The target is a bacterial transposase: MKRKARKSSGKQKVSAMLLKVAAGYIDLGKTKEQRENYLRSACSAWNIACLPRPKREPAIRQYLKQFQTINQADESDCRGFEEDLRKLIEQKDKLYPNVDIPIIGSQIKITDGREQYIVISARTKKIPAE

The starting nanobody, numbered sequentially along its chain: DVQLQESGGGLVQAGGSLRLSCAASGSLSSMNVMGWWRQAPGKEREFVARIIGGFYTSLADSVKGRFTISIDSAENTLALQMNRLKPEDTAVYYCFAKRGTQYWGQGTQVTVSS

Predicted starting complex, target first:
Amino acid sequence: MKRKARKSSGKQKVSAMLLKVAAGYIDLGKTKEQRENYLRSACSAWNIACLPRPKREPAIRQYLKQFQTINQADESDCRGFEEDLRKLIEQKDKLYPNVDIPIIGSQIKITDGREQYIVISARTKKIPAE
Amino acid sequence: DVQLQESGGGLVQAGGSLRLSCAASGSLSSMNVMGWWRQAPGKEREFVARIIGGFYTSLADSVKGRFTISIDSAENTLALQMNRLKPEDTAVYYCFAKRGTQYWGQGTQVTVSS
């Protein structure tokens, strides 16, 4: 089944940008449910990469601790997951260093026999300094 | 209580392929960590592949690109597809699952001749 990001007229959508960062990672999932789990963790990597640099390492460690706790997995079980998370953060910085739009929801929807990756992004207004 | 039984081992020429299966008496989808380990003669048991949370897969560096781990929920089996086999892949392969308690299969022999 061919993956499809939502197309926009002249401006790339967050879903398309996420797929440029993470399609190879998401494709590790063999079922739709597995790909949705990979998509959720890719969104977490994206959001961590949207944080200021000093806040990233604490966020990575918090996310990894939650993953270990939820899955009753030990440190050695999760070493590969940590490596992939960090690679995704690095790839986001490489491809989209100036896009700091967090993702607050995601799903895979099947439309016309194709998987469509839908993300809900946080819209952040810049509020002028008082 | 979960019992695990491996199948699909055997003798194969270098460059060949084998598919291992692990059948379980309980639902594999409820296991937090599942995977494959192997032990060659005179060596310690070593990690081959795992699935965490029913989705996240990781493989040992020595088998990346050659081996694939998967779960078939309908058949309640864990599979290891092994391609481009090498003599150094010769070992007893063990199915492993964990949900608080650890479960191991009895192992299946894989022998790769040069």

All structures and binding changes here are computed predictions, not measurements.

## Mutant 1

Does changing the binder's Ile52 to Leu and Gly53 to Asp hurt binding? Yes, predicted binding falls sharply.

In the parent, CDR2's Ile52 packs against the target's Phe67, Asn71, Asp77 and Cys78, while Gly53 only grazes Asn71. The mutant has no reliable pose. Leucine branches differently and aspartate adds charge near an acidic surface, so either could be responsible.

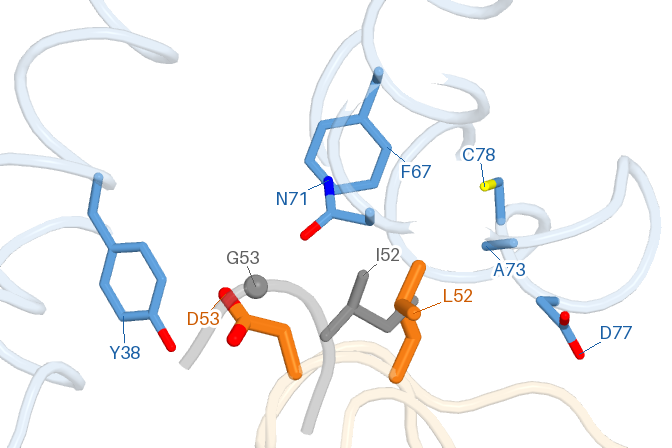
Ile52 to Leu and Gly53 to Asp near target Phe67, Asn71 and Asp77, with old side chains gray, new ones orange and target residues blue. Here and below, any dashes link polar atoms that lie close in one sampled model; the discussion ignores those that don't recur across predictions.

## Mutant 2

After the binder's Arg99 changes to Lys, how well does it bind? Probably less well than the parent.

Arg99, in CDR3, brushes the target's Gln72. Lysine keeps the charge but makes no lasting contact. So faint a contact hardly explains the decline.

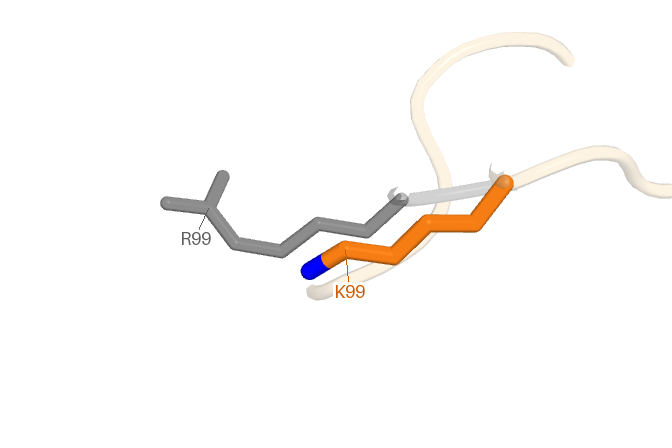
Arg99 to Lys, with no target residue close enough to draw.

## Mutant 3

Does the binder bind better with its Thr57 changed to Asn? No, it is predicted to bind far worse.

Thr57, in CDR2, hydrogen-bonds to the target's Tyr38 through both backbone and side chain. With asparagine, no dependable pose emerges. Although also polar, it may lack the geometry that threonine's short, branched side chain provides.

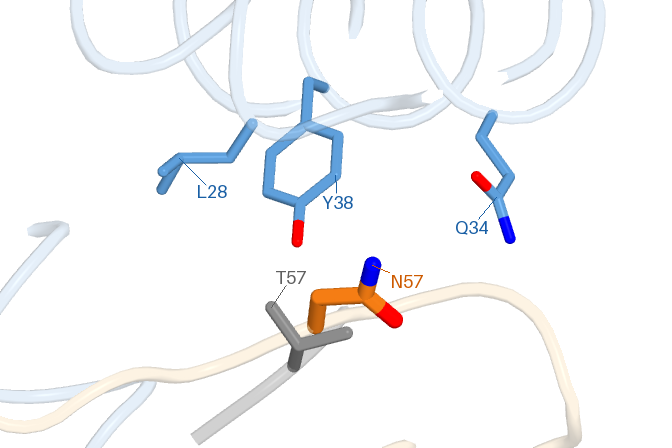
Thr57 to Asn beside target Gln34 and Tyr38.

## Mutant 4

Would you expect changing the binder's Tyr56 to Arg and Arg99 to Ala to loosen its hold? Yes, the predicted hold is much looser.

Tyr56, in CDR2, lies against the target's Tyr38, Gly80, Phe81 and Asp84, hydrogen-bonding to Asp84 and the backbones of Gly80 and Phe81. The mutant's placement is uncertain. Losing this ring plausibly costs more than losing Arg99's light touch, but the changes are not separated.

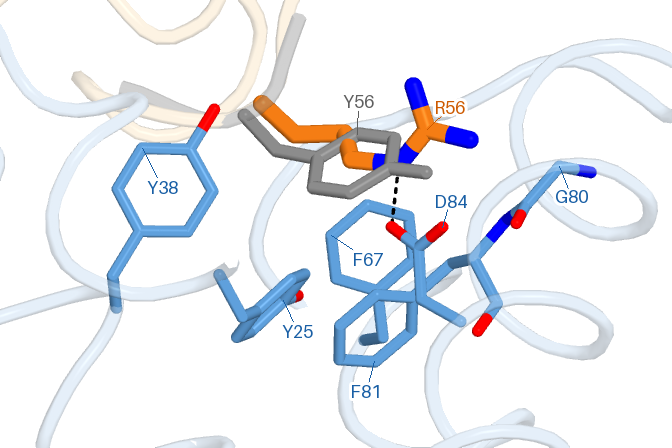
Tyr56 to Arg among target Tyr38, Gly80, Phe81 and Asp84.

## Mutant 5

Does changing both Asn32 and Phe55 of the binder to Thr hurt binding? Yes, predicted binding weakens.

Asn32, in CDR1, rests on the target's Asn71 and Gln72. Phe55, in CDR2, packs against the target's Gln34, Asn37, Tyr38 and Phe67, and its backbone hydrogen-bonds to Tyr38. No clear pose remains. Threonine probably cannot cover the ring's footprint, though position 32 may contribute.

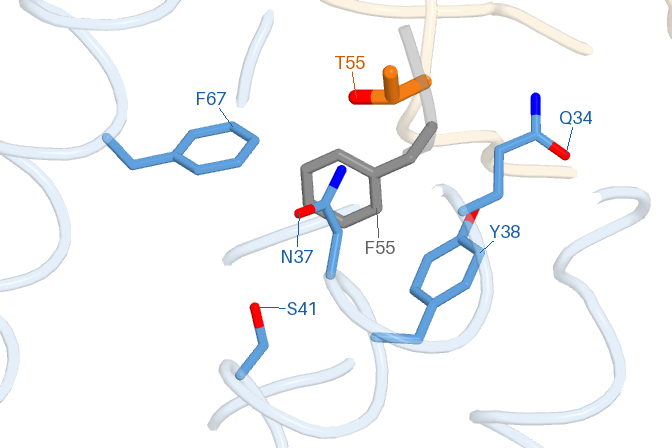
Phe55 to Thr near target Gln34, Asn37, Tyr38 and Phe67.

## Mutant 6

After the binder's Tyr56 changes to Glu, how well does it bind? Probably far less well.

The model cannot place this mutant confidently. Glutamate removes the ring that meets the target's Tyr38 and Phe81, and its negative charge would likely repel the target's Asp84.

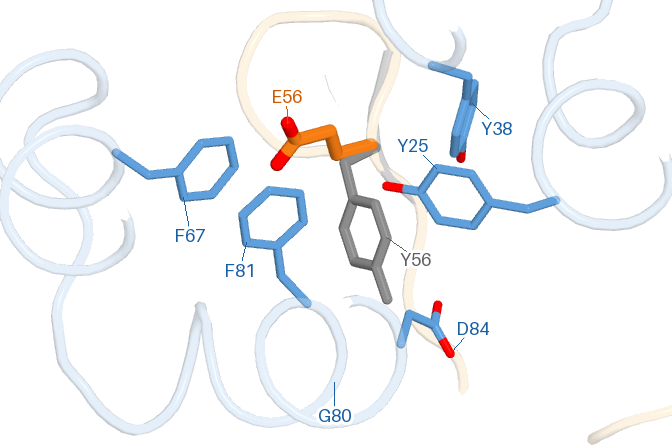
Tyr56 to Glu, overlaid on the parent's pose, near target Tyr38, Phe81 and Asp84.

## Mutant 7

Does the binder bind better with its Phe55 changed to Pro? No, computed binding is much worse.

Again the pose is unresolved. Proline gives up the aromatic packing against the target's Tyr38 and Phe67, and its constrained backbone may disturb the hydrogen bond to Tyr38.

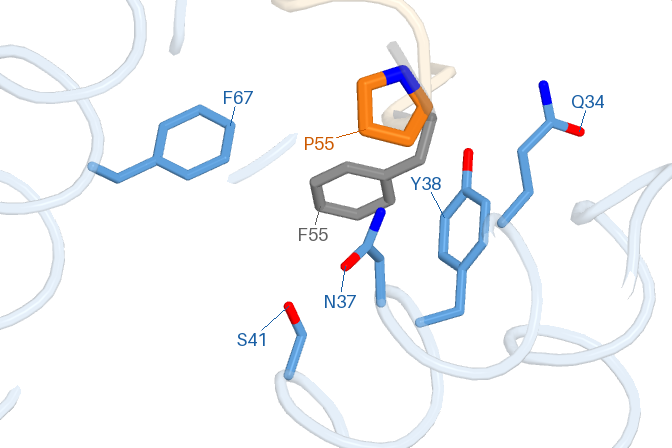
Phe55 to Pro beside target Asn37, Tyr38 and Phe67.

## Mutant 8

Would you expect changing the binder's Ile52 to Pro to loosen its hold? Yes, the modelled hold loosens greatly.

No convincing pose appears. Proline probably cannot fill isoleucine's space against the target's Phe67 and Cys78, and may distort CDR2.

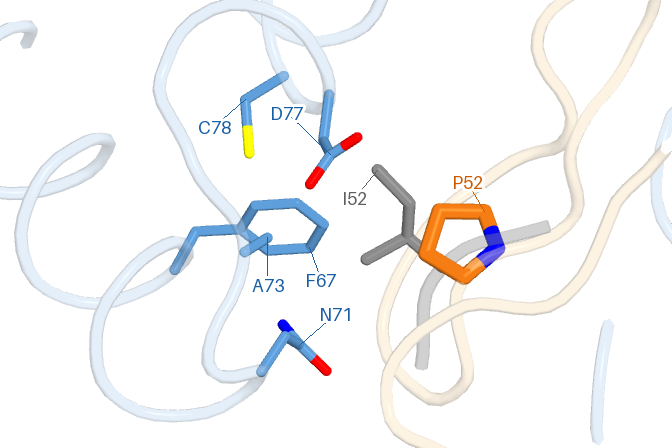
Ile52 to Pro, superimposed on the parent's pose, near target Phe67, Asp77 and Cys78.

## Mutant 9

Does changing the binder's Asn32 to Ser hurt binding? No, it is predicted to help.

Asparagine packs against the target's Asn71 and Gln72, whereas serine merely skims Asn71. Reduced contact does not itself explain the gain, but a smaller residue may ease crowding. This mutant becomes the parent.

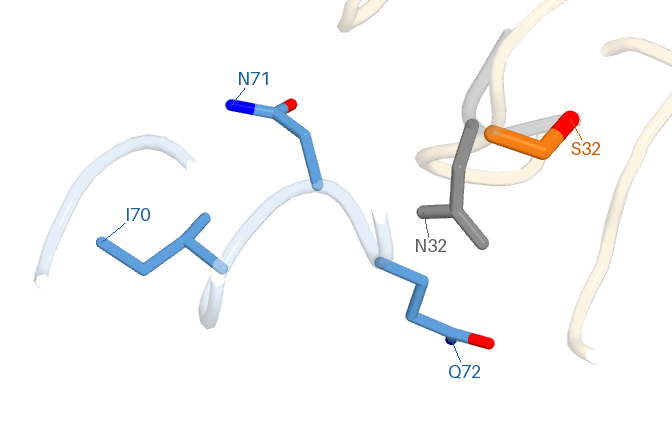
Asn32 to Ser beside target Asn71 and Gln72.

## Mutant 10

After the binder's Tyr56 changes to Leu, how well does it bind? Probably much less well.

The mutant finds no reliable pose. Leucine is hydrophobic but has neither a flat ring nor a hydroxyl. Together with the glutamate result, this suggests that the site around the target's Phe81 and Asp84 needs both packing and hydrogen bonding.

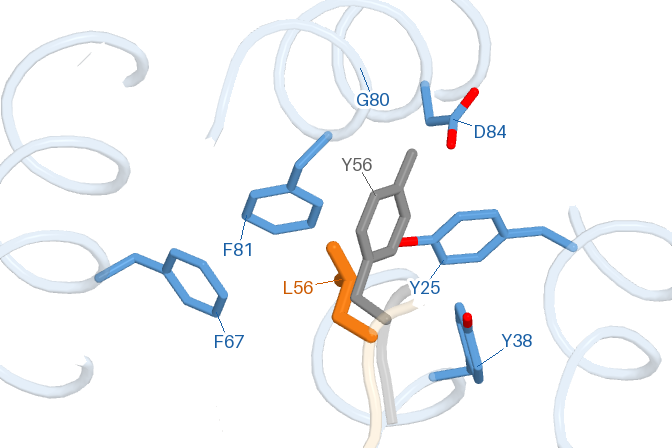
Tyr56 to Leu among target Tyr38, Phe81 and Asp84.

## Mutant 11

Does the binder bind better with its Ile52 changed to Leu and Arg99 to Ser? No, the prediction is far worse.

Leucine keeps the target's Phe67, Asp77 and Cys78 but loses Asn71, and the binder's Val33 leaves the target's Ala73. Serine, like arginine, just brushes the target's Gln72. Both mutants containing Leu52 fare badly, hinting that shape matters, but neither isolates it.

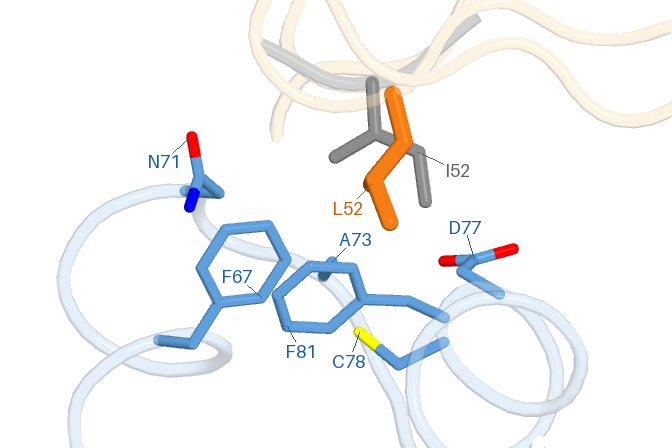
Ile52 to Leu near target Phe67, Asn71, Asp77 and Cys78.

## Mutant 12

Would you expect changing the binder's Phe55 to Trp to loosen its hold? No, the predicted hold tightens.

Tryptophan retains all of phenylalanine's contacts and also reaches the target's Phe81. The binder's Thr57 regains a side-chain hydrogen bond to the target's Tyr38. The larger ring apparently covers this aromatic patch more fully. Trp55 joins Ser32 in the new parent.

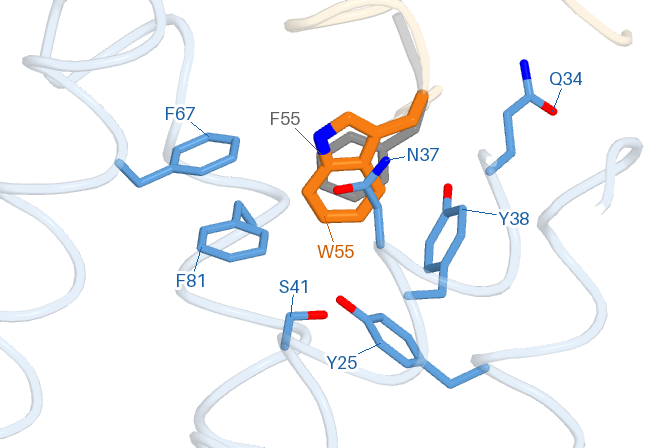
Phe55 to Trp against target Tyr38, Phe67 and Phe81.

## Mutant 13

Does changing the binder's Ile52 to Arg hurt binding? Yes, severely, according to the prediction.

In this parent, isoleucine packs against the target's Phe67, Asn71 and Asp77. Arginine might in principle pair with Asp77, yet it yields no trustworthy pose. A long, charged side chain probably fits poorly here.

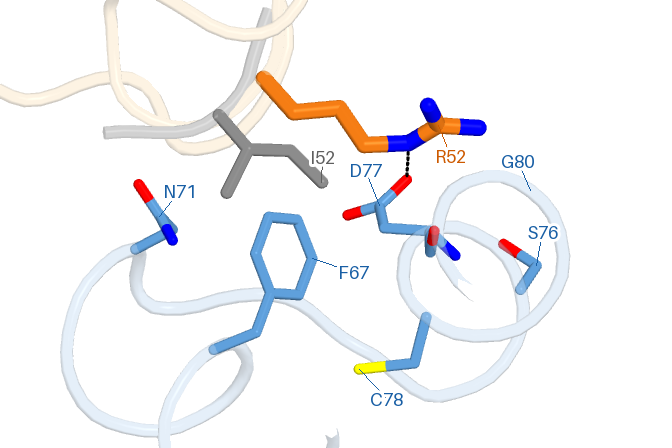
Ile52 to Arg near target Phe67, Asn71 and Asp77.

## Mutant 14

After the binder's Ser32 changes to Gly and Gly54 to His, how well does it bind? Probably better than before.

In this parent, Ser32 packs on the target's Asn71 and hydrogen-bonds to its backbone; glycine only grazes it. In CDR2, His54 keeps Gly54's backbone hydrogen bond to the target's Gln34, while the binder's Thr57 loses its side-chain bond to Tyr38. These contacts do not explain the gain, and neither change can be credited alone. Both carry forward.

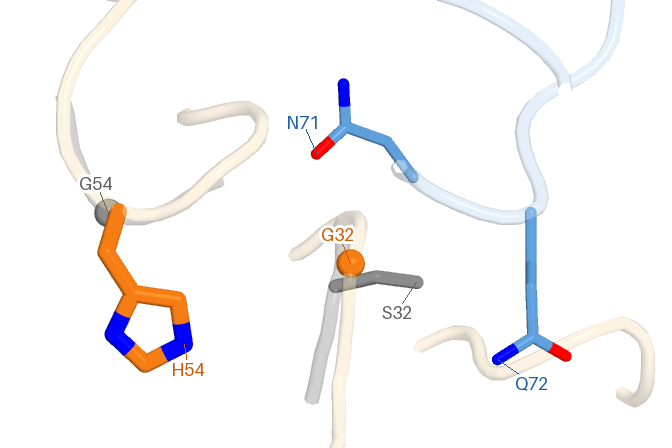
Ser32 to Gly and Gly54 to His, with target Asn71 and Gln72.

## Mutant 15

Does this new parent bind better with its Ile52 changed to Pro? No, predicted binding is again far worse.

The pose shifts. Of isoleucine's four target partners, proline keeps only Phe67, and the binder's Arg50 loses its hydrogen bond to the backbone of the target's Asp77. Ile52 seems to help seat its neighbors.

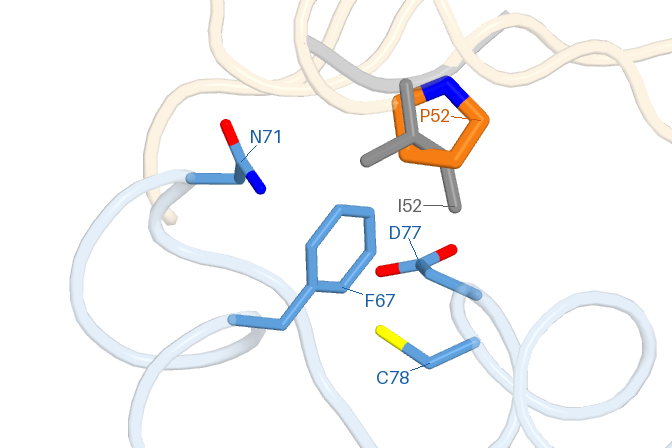
Ile52 to Pro near target Phe67, Asn71, Asp77 and Cys78.

## Mutant 16

Would you expect changing the binder's Arg50 to Asn to loosen its hold? No, the predicted hold is essentially unchanged.

Arg50, in CDR2, packs against the target's Asp77, forms a salt bridge with it and hydrogen-bonds to its backbone. Asparagine keeps only the hydrogen bond, and the binder's Ile52 also loses contact with Asp77. The salt bridge appears dispensable, perhaps because the binder's Lys98 also pairs with Asp77. The parent keeps Arg50.

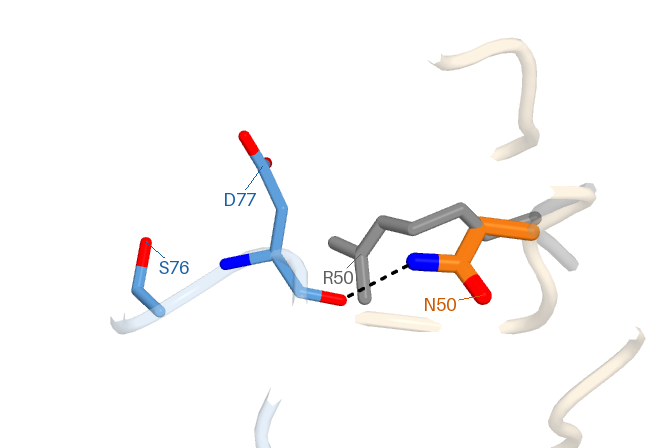
Arg50 to Asn beside target Ser76 and Asp77.

## Mutant 17

Does changing the binder's Val33 to His and Lys98 to Leu hurt binding? Yes, computed binding drops steeply.

Val33, in CDR1, packs against the target's Ala73 and Asp77; histidine makes only glancing contacts. Lys98, in CDR3, forms salt bridges with the target's Asp74 and Asp77; leucine just touches Gln72. The binder's Arg50 and Ile52 also lose contacts, and a new backbone hydrogen bond from its Gly100 to the target's Gln72 does not compensate. Lost charge, poorer fit or both could be responsible.

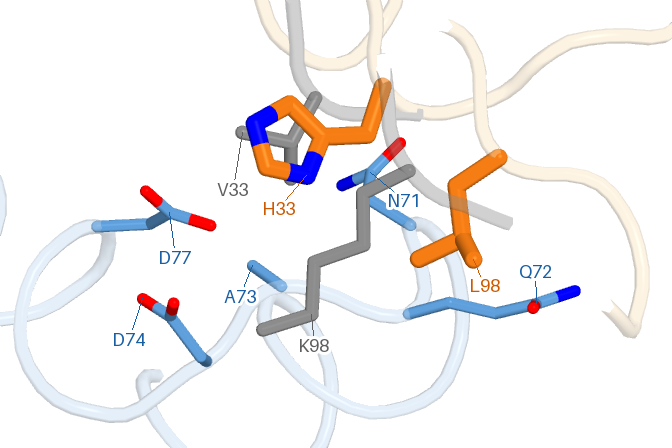
Val33 to His and Lys98 to Leu near target Ala73, Asp74 and Asp77.

## Mutant 18

After the binder's Ser29 changes to Asp, how well does it bind? Probably about as well as before.

Neither residue at this CDR1 position makes sustained contact with the target, which likely explains the tolerance. The parent keeps Ser29.

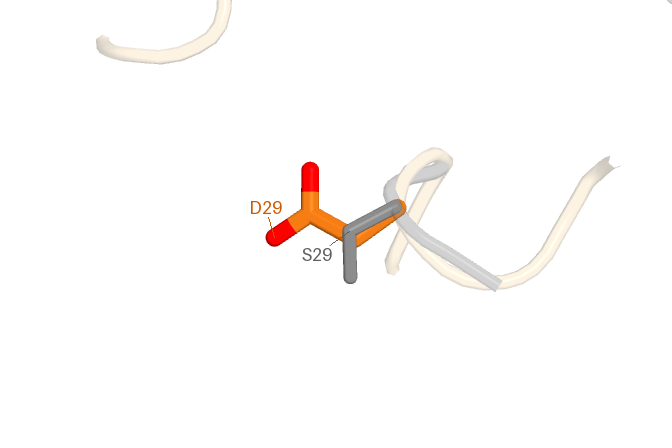
Ser29 to Asp, with no target residue near enough to show.

## The design and its target

The best design is mutant 14, carrying Gly32, His54 and Trp55. Its interface is confidently modelled, and it is predicted to bind far better than the starting nanobody.

Final sequence: DVQLQESGGGLVQAGGSLRLSCAASGSLSSMGVMGWWRQAPGKEREFVARIIGHWYTSLADSVKGRFTISIDSAENTLALQMNRLKPEDTAVYYCFAKRGTQYWGQGTQVTVSS

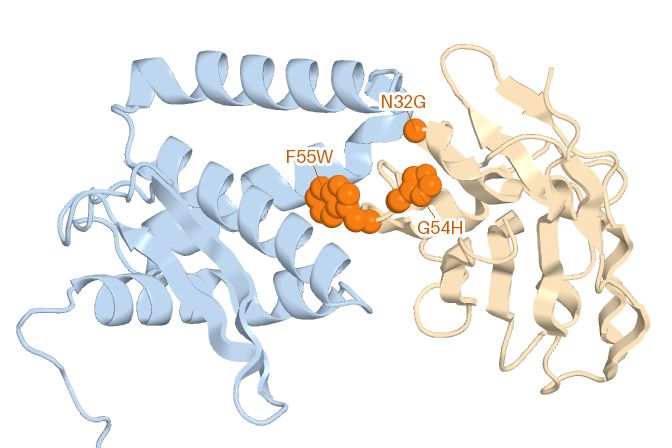
The final complex, with the target pale blue, the binder pale orange and side chains that differ from the start as orange spheres.

The predictions favor an interface carried by the binder's CDR2. Position 55 suits a large aromatic, with tryptophan the best tried, spanning the target's Tyr38, Phe67 and Phe81. Position 56 suits tyrosine, which combines ring packing with hydrogen bonds around the target's Asp84. Isoleucine is preferred at 52, against the target's Phe67 and Cys78, and threonine at 57, beside its Tyr38.

Around this core, the predictions favor a small residue at binder position 32, with Gly32 and His54 supported only as a pair. They also favor keeping Val33 and Lys98, likewise tested only together, facing the target's Ala73, Asp74 and Asp77, and Arg99 over lysine. Positions 29 and 50 tolerate the changes tried. They disfavor proline at 52 or 55, arginine at 52, asparagine at 57, and charged or aliphatic replacements for Tyr56.